A lysine, surrounded by side chains from the binder, is the most distinctive residue of this site on a DNA-binding PadR family transcriptional regulator from Conexibacter arvalis. The binder is a 75-residue helical miniprotein. Every structure and binding effect described here is computed, not measured.

Target: MKLATLALVIEQPGQGMDVAKRFTARFGKVMRSGPSHIYAALKSLEEDGAVERPTLGAGEEQQRAAYRATRRGVERWRTWLSTPTSGYLSDVVVRMASTTDPALLLGLLDDYERIALQEARLLPAHSPHLGEQLLLDEAKAFAEAHVEFVSRARVHLTALMNRR

Starting binder: SARRLINIIAAQLAFQVREELRRTGLSREEAIDEVMDEVAKQFPNFQENLEEDYGLSREEIDRRVRERAREILDR

Co-folded model of the target and the binder:
């Protein structure tokens, strides 16, 4: 959450409410979060020196000051995107939505495919419990959907990188 | 379905073939042959499904996995 919030501020400076709206629009399907969590993330990033607000004055003026990323914040974001993923698809998806660099995106697609295939290898063939068998069928369907997604995304990204 | 399980195994084969091609000067078919046995063994539960539930021989599974992986790599 914190690093994904930082990515949005790097992309476009904005007030806390605007950043929270953008977070929901971009990550809401992958990461459930209310505005208070985004405000807390921005405060923590500010305490860490990763984002800043200009000093405008007291009270309401300062509350409306726009966040912008610092040099330290950009370096932290860049380091995060270069760090090996945690082995969860949700981490890879969040990172994919936090960059526009095609070379990074292709590397993240490789990570996505590796993780999806590793999880599929662990699925049992059968379960004696009917409900578990239905969930196994669902998991196998999702595994196929994940690998098909990567195949299509790789074609699309390759085409963008070769655009004339 | 049998198609689904074959698609997943074939996706792993295509993934490892891409890695092999980046590291070596092998042709696609040489890279497939290089890694196929290892890939098949990574999915023992899917192999069991295909043999027991769908009645496919190991030879037929191998053939279908290779064909599907070639389709993936041709994209």
């Amino acid at each position: 959450m914190k690093l994904a919030t930082l990515a949005l501020v790097i992309e476009q400076p904005g007030q806390g409410m605007d950043v929270a709206k953008r977070f929901t629009a971009r990550f809401g399907k992958v990461m459930r979060s209310g505005p208070s969590h985004i405000y807390a993330a921005l405060k923590s990033l500010e305490e860490d020196g990763a984002v800043e607000r200009p000093t405008l004055g007291a009270g309401e003026e300062q509350q409306r000051a726009a966040y912008r990323a610092t040099r330290r914040g950009v370096e932290r974001w860049r380091t995060w995107l270069s760090t090996p993923t945690s082995g969860y698809l949700s981490d890879v998806v969040v990172r994919m939505a936090s960059t526009t660099d095609p070379a990074l995106l292709l590397g993240l697609l490789d990570d996505y495919e590796r993780i999806a295939l590793q999880e599929a290898r662990l699925l049992p063939a059968h379960s004696p419990h009917l409900g578990e068998q239905l969930l196994l069928d669902e998991a196998k369907a999702f595994a196929e959907a994940h690998v098909e997604f990567v195949s299509r995304a790789r074609v699309h990204l390759t085409a963008l990188m070769n655009r004339r | 379905s049998a198609r689904r399980l074959i698609n997943i195994i074939a996706a792993q084969l295509a993934f490892q073939v891409r890695e092999e091609l980046r590291r070596t000067g092998l042709s696609r078919e040489e890279a497939i042959d290089e890694v196929m046995d290892e890939v098949a063994k990574q999915f023992p539960n899917f192999q069991e499904n295909l043999e027991e539930d769908y009645g496919l021989s190991r030879e037929e599974i191998d053939r279908r996995v290779r064909e599907r992986a070639r389709e993936i790599l041709d994209r």

That lysine, K140, meets binder R4, L5, F46 and N49. Binder helix 1 runs from it across the target's helices to D110, helix 3 follows the target loop from L123 to H126, and helix 4 and the tail reach target E148. Mutations always belong to the binder, and residues numbered above 75 to the target. Each trial is compared with the reference, the best design so far.

Problem: How does R18->Y/E52->Q/R75->H compare with the starting design?

Solution: The calculation strongly disfavors it. In the reference, binder R18 lies against the like-charged R154, E52 grazes H126, and R75 makes a salt bridge to E148 and a hydrogen bond to S151. The variant cannot be placed reliably, so no single mutation can be blamed.

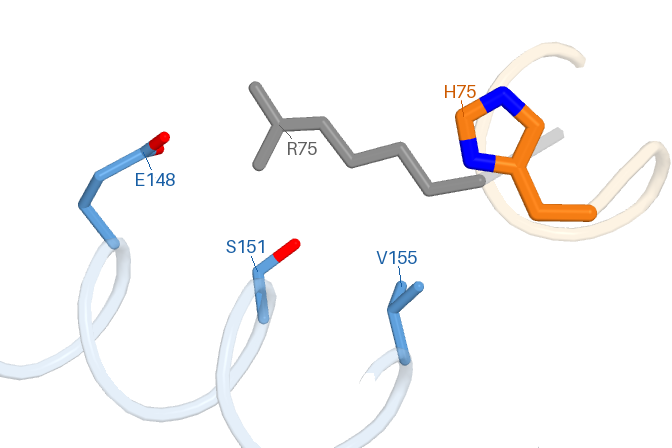
R75->H overlaid on the earlier pose near target E148, S151 and V155, with the old side chain gray, the new one orange and target residues blue. These views use one predicted model apiece and draw its polar contacts as dashes; the text counts only contacts that most of the models share.

Problem: What does F15->R/D53->F/R75->Y do?

Solution: It too is strongly disfavored. The mutations remove a ring resting on D110, E113 and R114, a hydrogen bond to H126, and the tail's salt bridge. Any of these losses could explain why no dependable pose emerges.

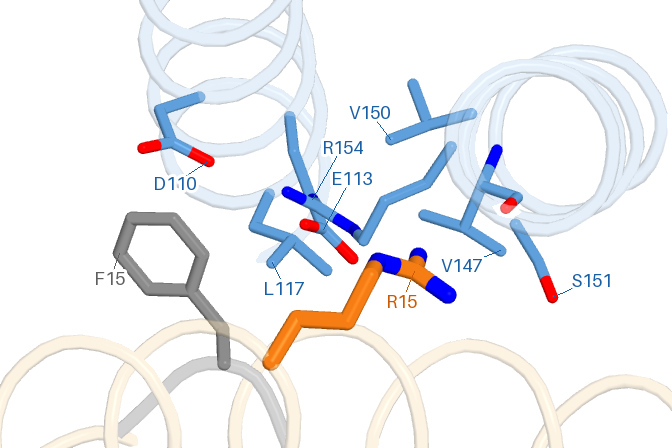
F15->R overlaid on the earlier pose, near target D110, E113, L117 and R154.

Problem: How does A40->L, in helix 2, fare?

Solution: The calculation favors it, and it becomes the reference. Neither side chain keeps contact with the target, yet binder F15 now reaches L117, R18 forms a salt bridge with E113, and N49 hydrogen-bonds to the backbone of A125. The larger leucine may adjust the binder's internal packing and so reposition its interface.

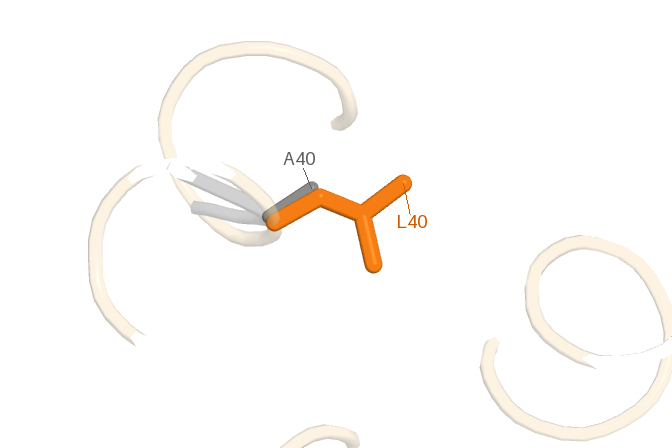
A40->L, with no target residue near enough to be drawn.

Problem: What follows from N49->Q in helix 3?

Solution: This mutation is heavily disfavored. Binder N49 hydrogen-bonds to H126, K140 and the A125 backbone, while the variant has no trustworthy pose. Glutamine carries the same amide one carbon farther out, which may not fit the network as this reference arranges it.

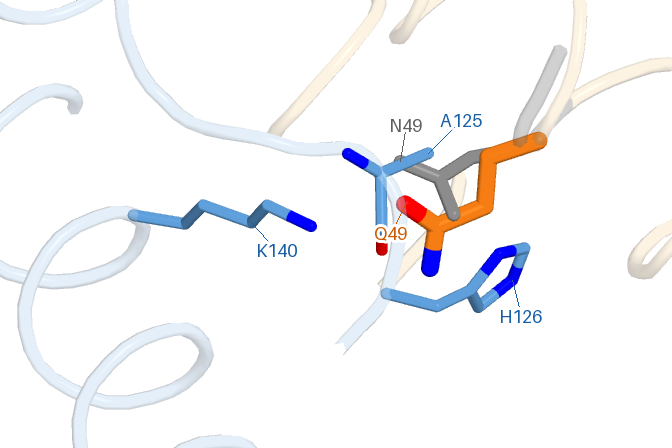
N49->Q overlaid on the earlier pose, with target A125, H126 and K140.

Problem: And L5->V, in helix 1?

Solution: It is disfavored by a wide margin. Leucine rests against K140, whereas valine only brushes L117, and binder N49 loses its hydrogen bonds to A125, H126 and K140. Leucine's longer reach probably helps seat the binder around the lysine.

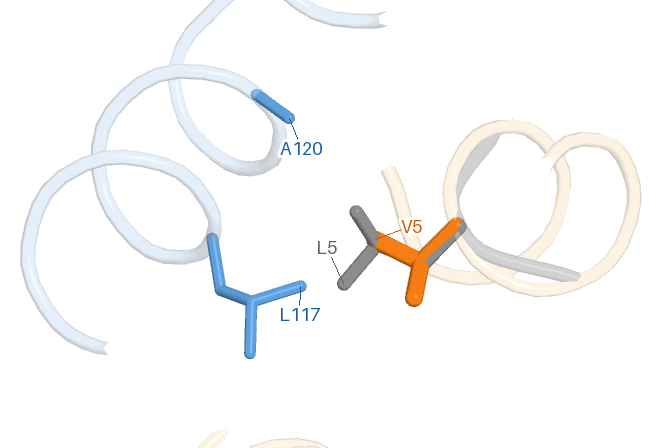
L5->V near target L117 and A120, with the old binder overlaid on the new pose.

Problem: What is the effect of A11->V/Q12->E/R75->Q?

Solution: The calculation strongly disfavors the set. Binder V11 adds E113 and L117 to alanine's contact with V147, E12 turns a hydrogen bond with R121 into a salt bridge, and Q75 keeps S151 but gives up E148 and V155. Elsewhere, binder F15 leaves L117, R18 leaves E113 and F43 leaves A120. Extra bulk at position 11 may prop the surfaces apart, though this trial does not isolate it.

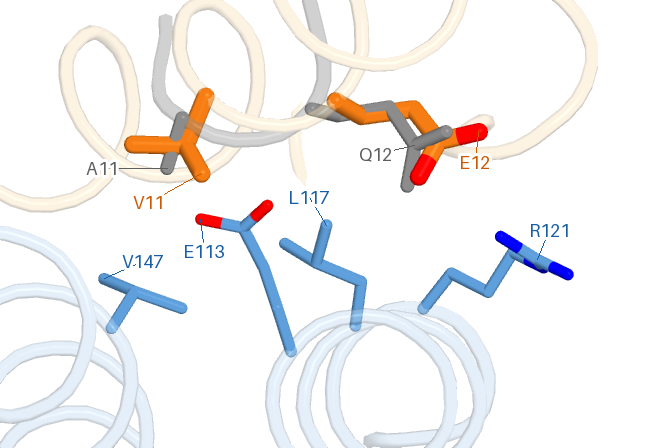
A11->V/Q12->E with target E113, L117, R121 and V147.

Problem: How is R22->E/Q42->E/F43->W judged?

Solution: It is sharply disfavored. In the reference, binder R22 has no lasting contact, Q42 hydrogen-bonds to R121, and F43 lies on A120 and R121. The variant's placement is too uncertain for contacts to explain the result.

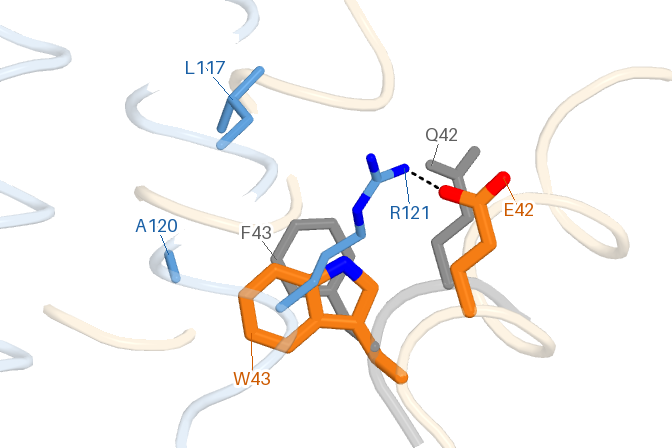
Q42->E/F43->W with target L117, A120 and R121.

Problem: What does R75->D do at the binder's tail?

Solution: The calculation is roughly indifferent, and the reference stays. Arginine engages E148, S151 and V155, while aspartate merely grazes V155. Since even a charge reversal is tolerated, these terminal contacts seem to contribute little here.

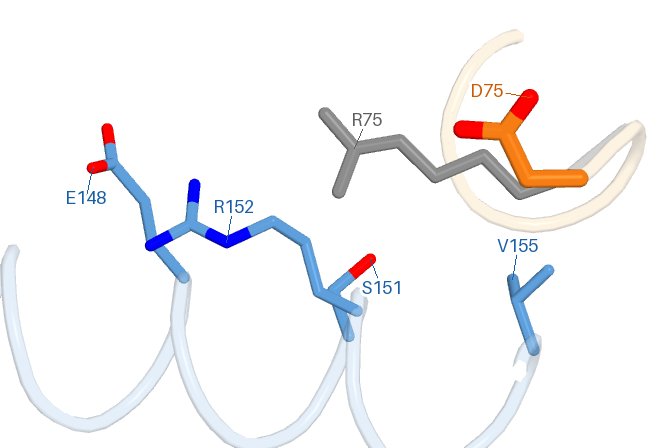
R75->D with target E148, S151, R152 and V155.

Problem: Where does Q12->E/E48->K/R66->K land?

Solution: It is neither favored nor disfavored, and is not kept. Binder E12 again pairs with R121, K48 loosens the contact with A125, and position 66 stays off the interface. The contacts of binder F15 with L117 and R18 with E113 disappear without evident cost. With E12 tolerated here and R75 replaceable, A11->V becomes the likeliest culprit in its earlier trial.

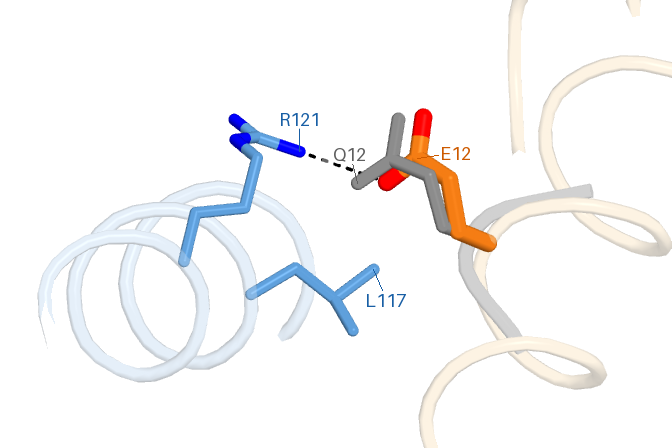
Q12->E with target L117 and R121.

Problem: What comes of F43->W/N49->Q/I72->L?

Solution: This combination is favored by the calculation and becomes the reference, retaining L40. Binder W43, in the loop before helix 3, extends phenylalanine's coverage of A120 and R121 to L117. Q49 still touches A125 and bonds to K140, but drops the bonds to H126 and the A125 backbone. L72, like isoleucine, only skims S151. Binder Q12 and Q42 lose their hydrogen bonds to R121, and F15 leaves L117.

The broader ring may compensate for these losses, but no mutation can be credited alone. N49->Q is heavily disfavored by itself, so its effect evidently depends on the surrounding sequence.

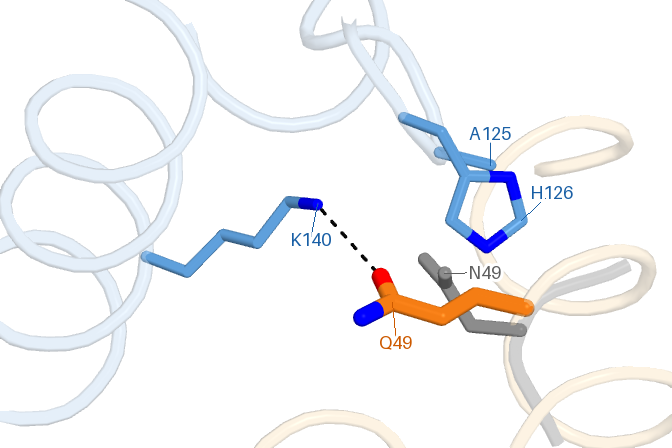
N49->Q with target A125, H126 and K140.

Problem: How does Q49->F compare with this reference?

Solution: The calculation strongly disfavors it and finds no reliable pose. Phenylalanine cannot accept the hydrogen bond that glutamine takes from K140, and its ring may crowd the loop at A125.

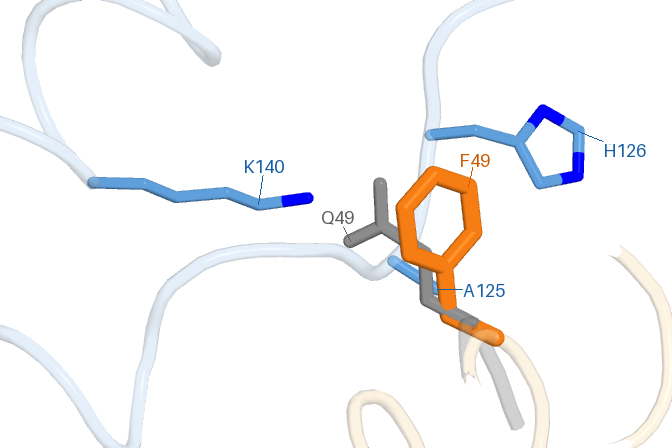
Q49->F with target A125, H126 and K140.

Problem: What happens with R4->F/N7->S/F46->Y?

Solution: Together they are heavily disfavored. Binder F4 still touches K140 and E144 but cannot form arginine's salt bridge, and the shorter S7 loses the hydrogen bond to E144. Y46 trades packing against K140 for a bond to the A120 backbone, while binder E48 and D53 lose packing on the target loop. Leaving the E144 carboxylate without its polar partners is a plausible cause.

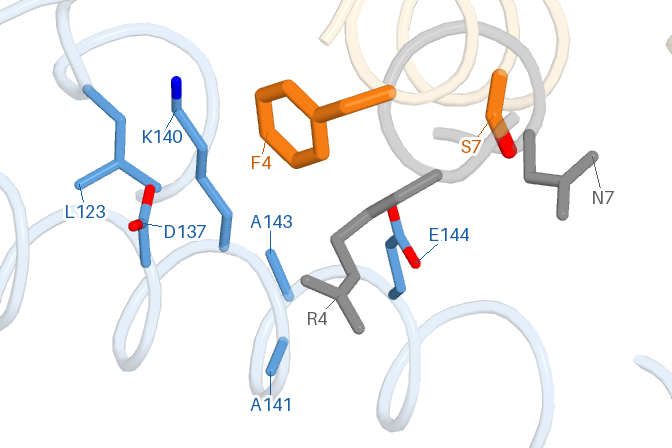
R4->F/N7->S with target K140, A141, A143 and E144.

Problem: What about R18->V in helix 1?

Solution: It is strongly disfavored. Binder R18 leans on R154 despite their shared charge, whereas valine holds no contact. The pose shifts, costing the packing of binder N7 on E144 and Q49 on A125, along with the R75 salt bridge to E148. The long side chain's support apparently outweighs any repulsion.

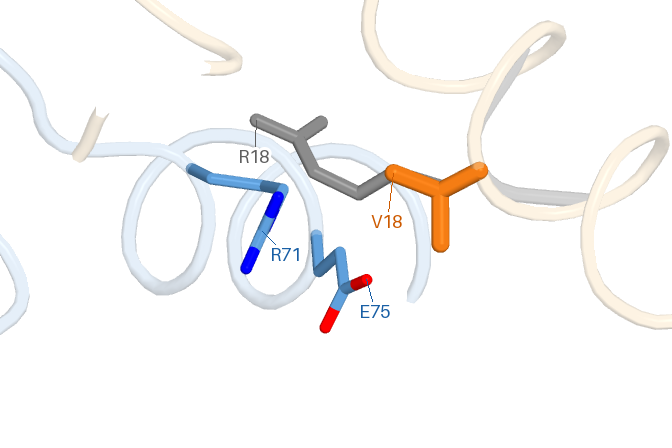
R18->V near target R71 and E75, with the old binder overlaid on the new pose.

Problem: How does R4->H/E48->K/R75->W turn out?

Solution: The calculation disfavors it, though less severely. Binder H4 replaces the salt bridge to E144 with a hydrogen bond and no longer reaches K140. K48 still rests on A125, and W75 retains only V155. Given the earlier tolerance at positions 48 and 75, losing R4 is the leading suspect.

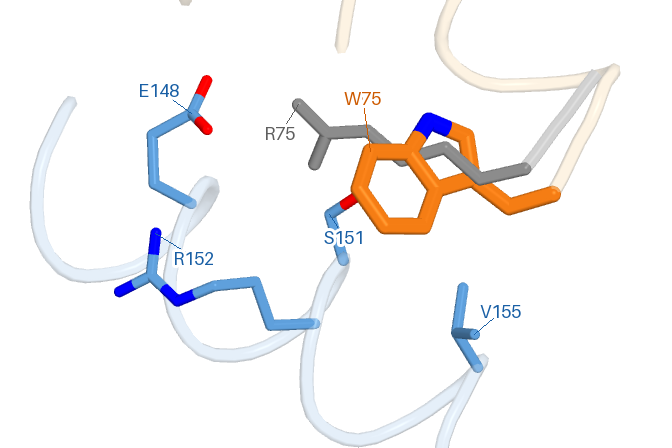
R75->W with target E148, S151, R152 and V155.

Problem: What does Q42->E, in helix 2, do alone?

Solution: The calculation shows no clear preference, so Q42 stays. Both side chains scarcely reach R121, which may be why the opposite charge brings no benefit. Binder F46 gains a contact with A120, to no apparent effect.

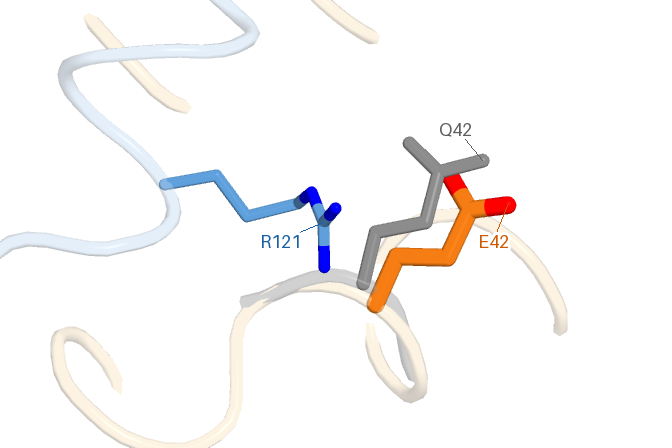
Q42->E with target R121.

Problem: What is the verdict on W43->F/F46->L/R75->Q?

Solution: It is disfavored by a large margin. Binder F43 falls short of L117, L46 keeps K140, and Q75 loses the salt bridge to E148. Binder Q42 regains R121 and N45 gains A125, while Q49 slips off A125. Smaller hydrophobic side chains at 43 and 46 may fill the interface less well, but their effects cannot be separated.

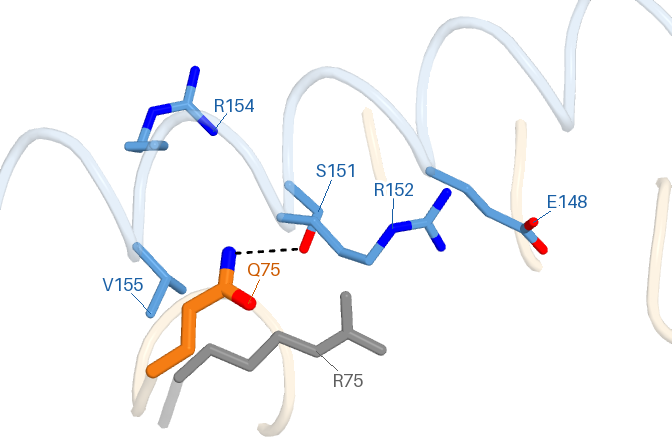
R75->Q with target E148, S151, R152, R154 and V155.

Problem: How does F15->H/D33->N/N45->D fare?

Solution: It comes out about level in the calculation and is not carried forward. Binder H15 preserves the packing on D110, E113 and R114 and adds a hydrogen bond to E113. D45 loses the bond to the L123 backbone but touches A125 as well as P124, and position 33 remains off the interface. A polar ring seems able to stand in for phenylalanine on this charged patch.

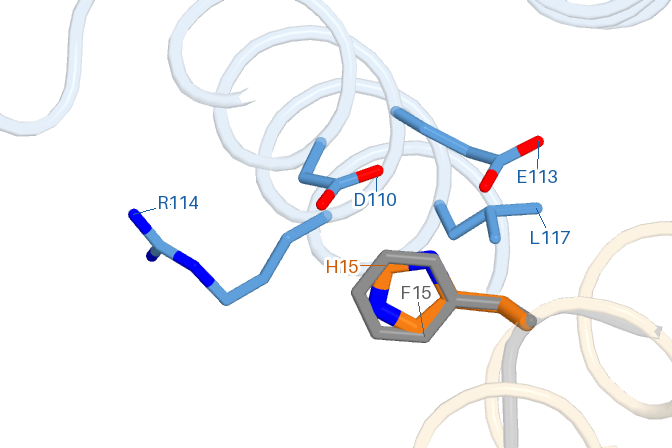
F15->H with target D110, E113, R114 and L117.

Problem: What results from F15->W/Q49->W/R68->H?

Solution: The calculation strongly disfavors it. The mutations enlarge the ring beside E113, remove the amide that bonds to K140, and replace an arginine paired with E148. No credible pose remains to interpret, although the outcome echoes that of phenylalanine at position 49.

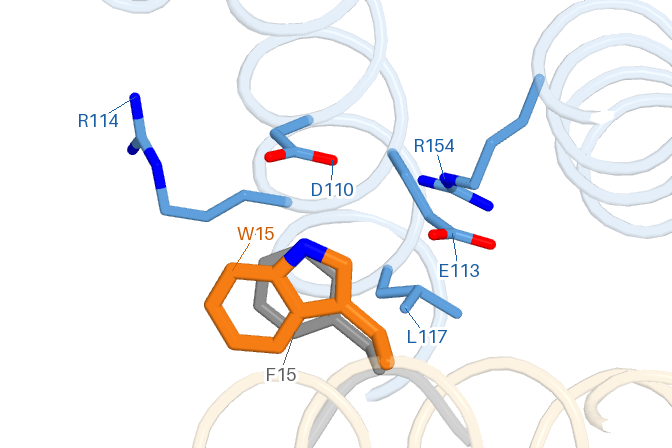
F15->W overlaid on the earlier pose, with target D110, E113, R114, L117 and R154.

The best design overall carries A40->L/F43->W/N49->Q/I72->L. The calculation strongly favors it over the start and models its interface with confidence.

Final binder: SARRLINIIAAQLAFQVREELRRTGLSREEAIDEVMDEVLKQWPNFQEQLEEDYGLSREEIDRRVRERARELLDR

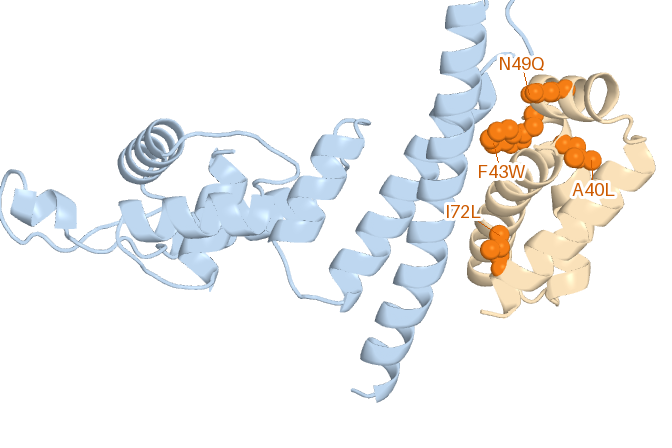
The final complex, with the target pale blue, the binder pale orange and side chains that differ from the start as orange spheres.

The predictions favor a binder that surrounds target K140 and gives E144 polar partners: leucine at 5 and phenylalanine at 46 against the lysine, an amide at 49 to bond with it, and arginine at 4 and asparagine at 7 facing the glutamate. Whether asparagine or glutamine suits position 49 depends on the rest of the design. The favored design also lays tryptophan 43 across L117, A120 and R121, and keeps a small residue at 11, a modest ring at 15 and a long arginine at 18. Leucine at 40 helps from outside the interface.

The predictions argue against aromatic rings at 49, valine at 5 or 18 and, less certainly, added bulk at 11 or smaller side chains at 43 and 46. They show little reward for acids placed near R121, and little dependence on the tail's salt bridge to E148.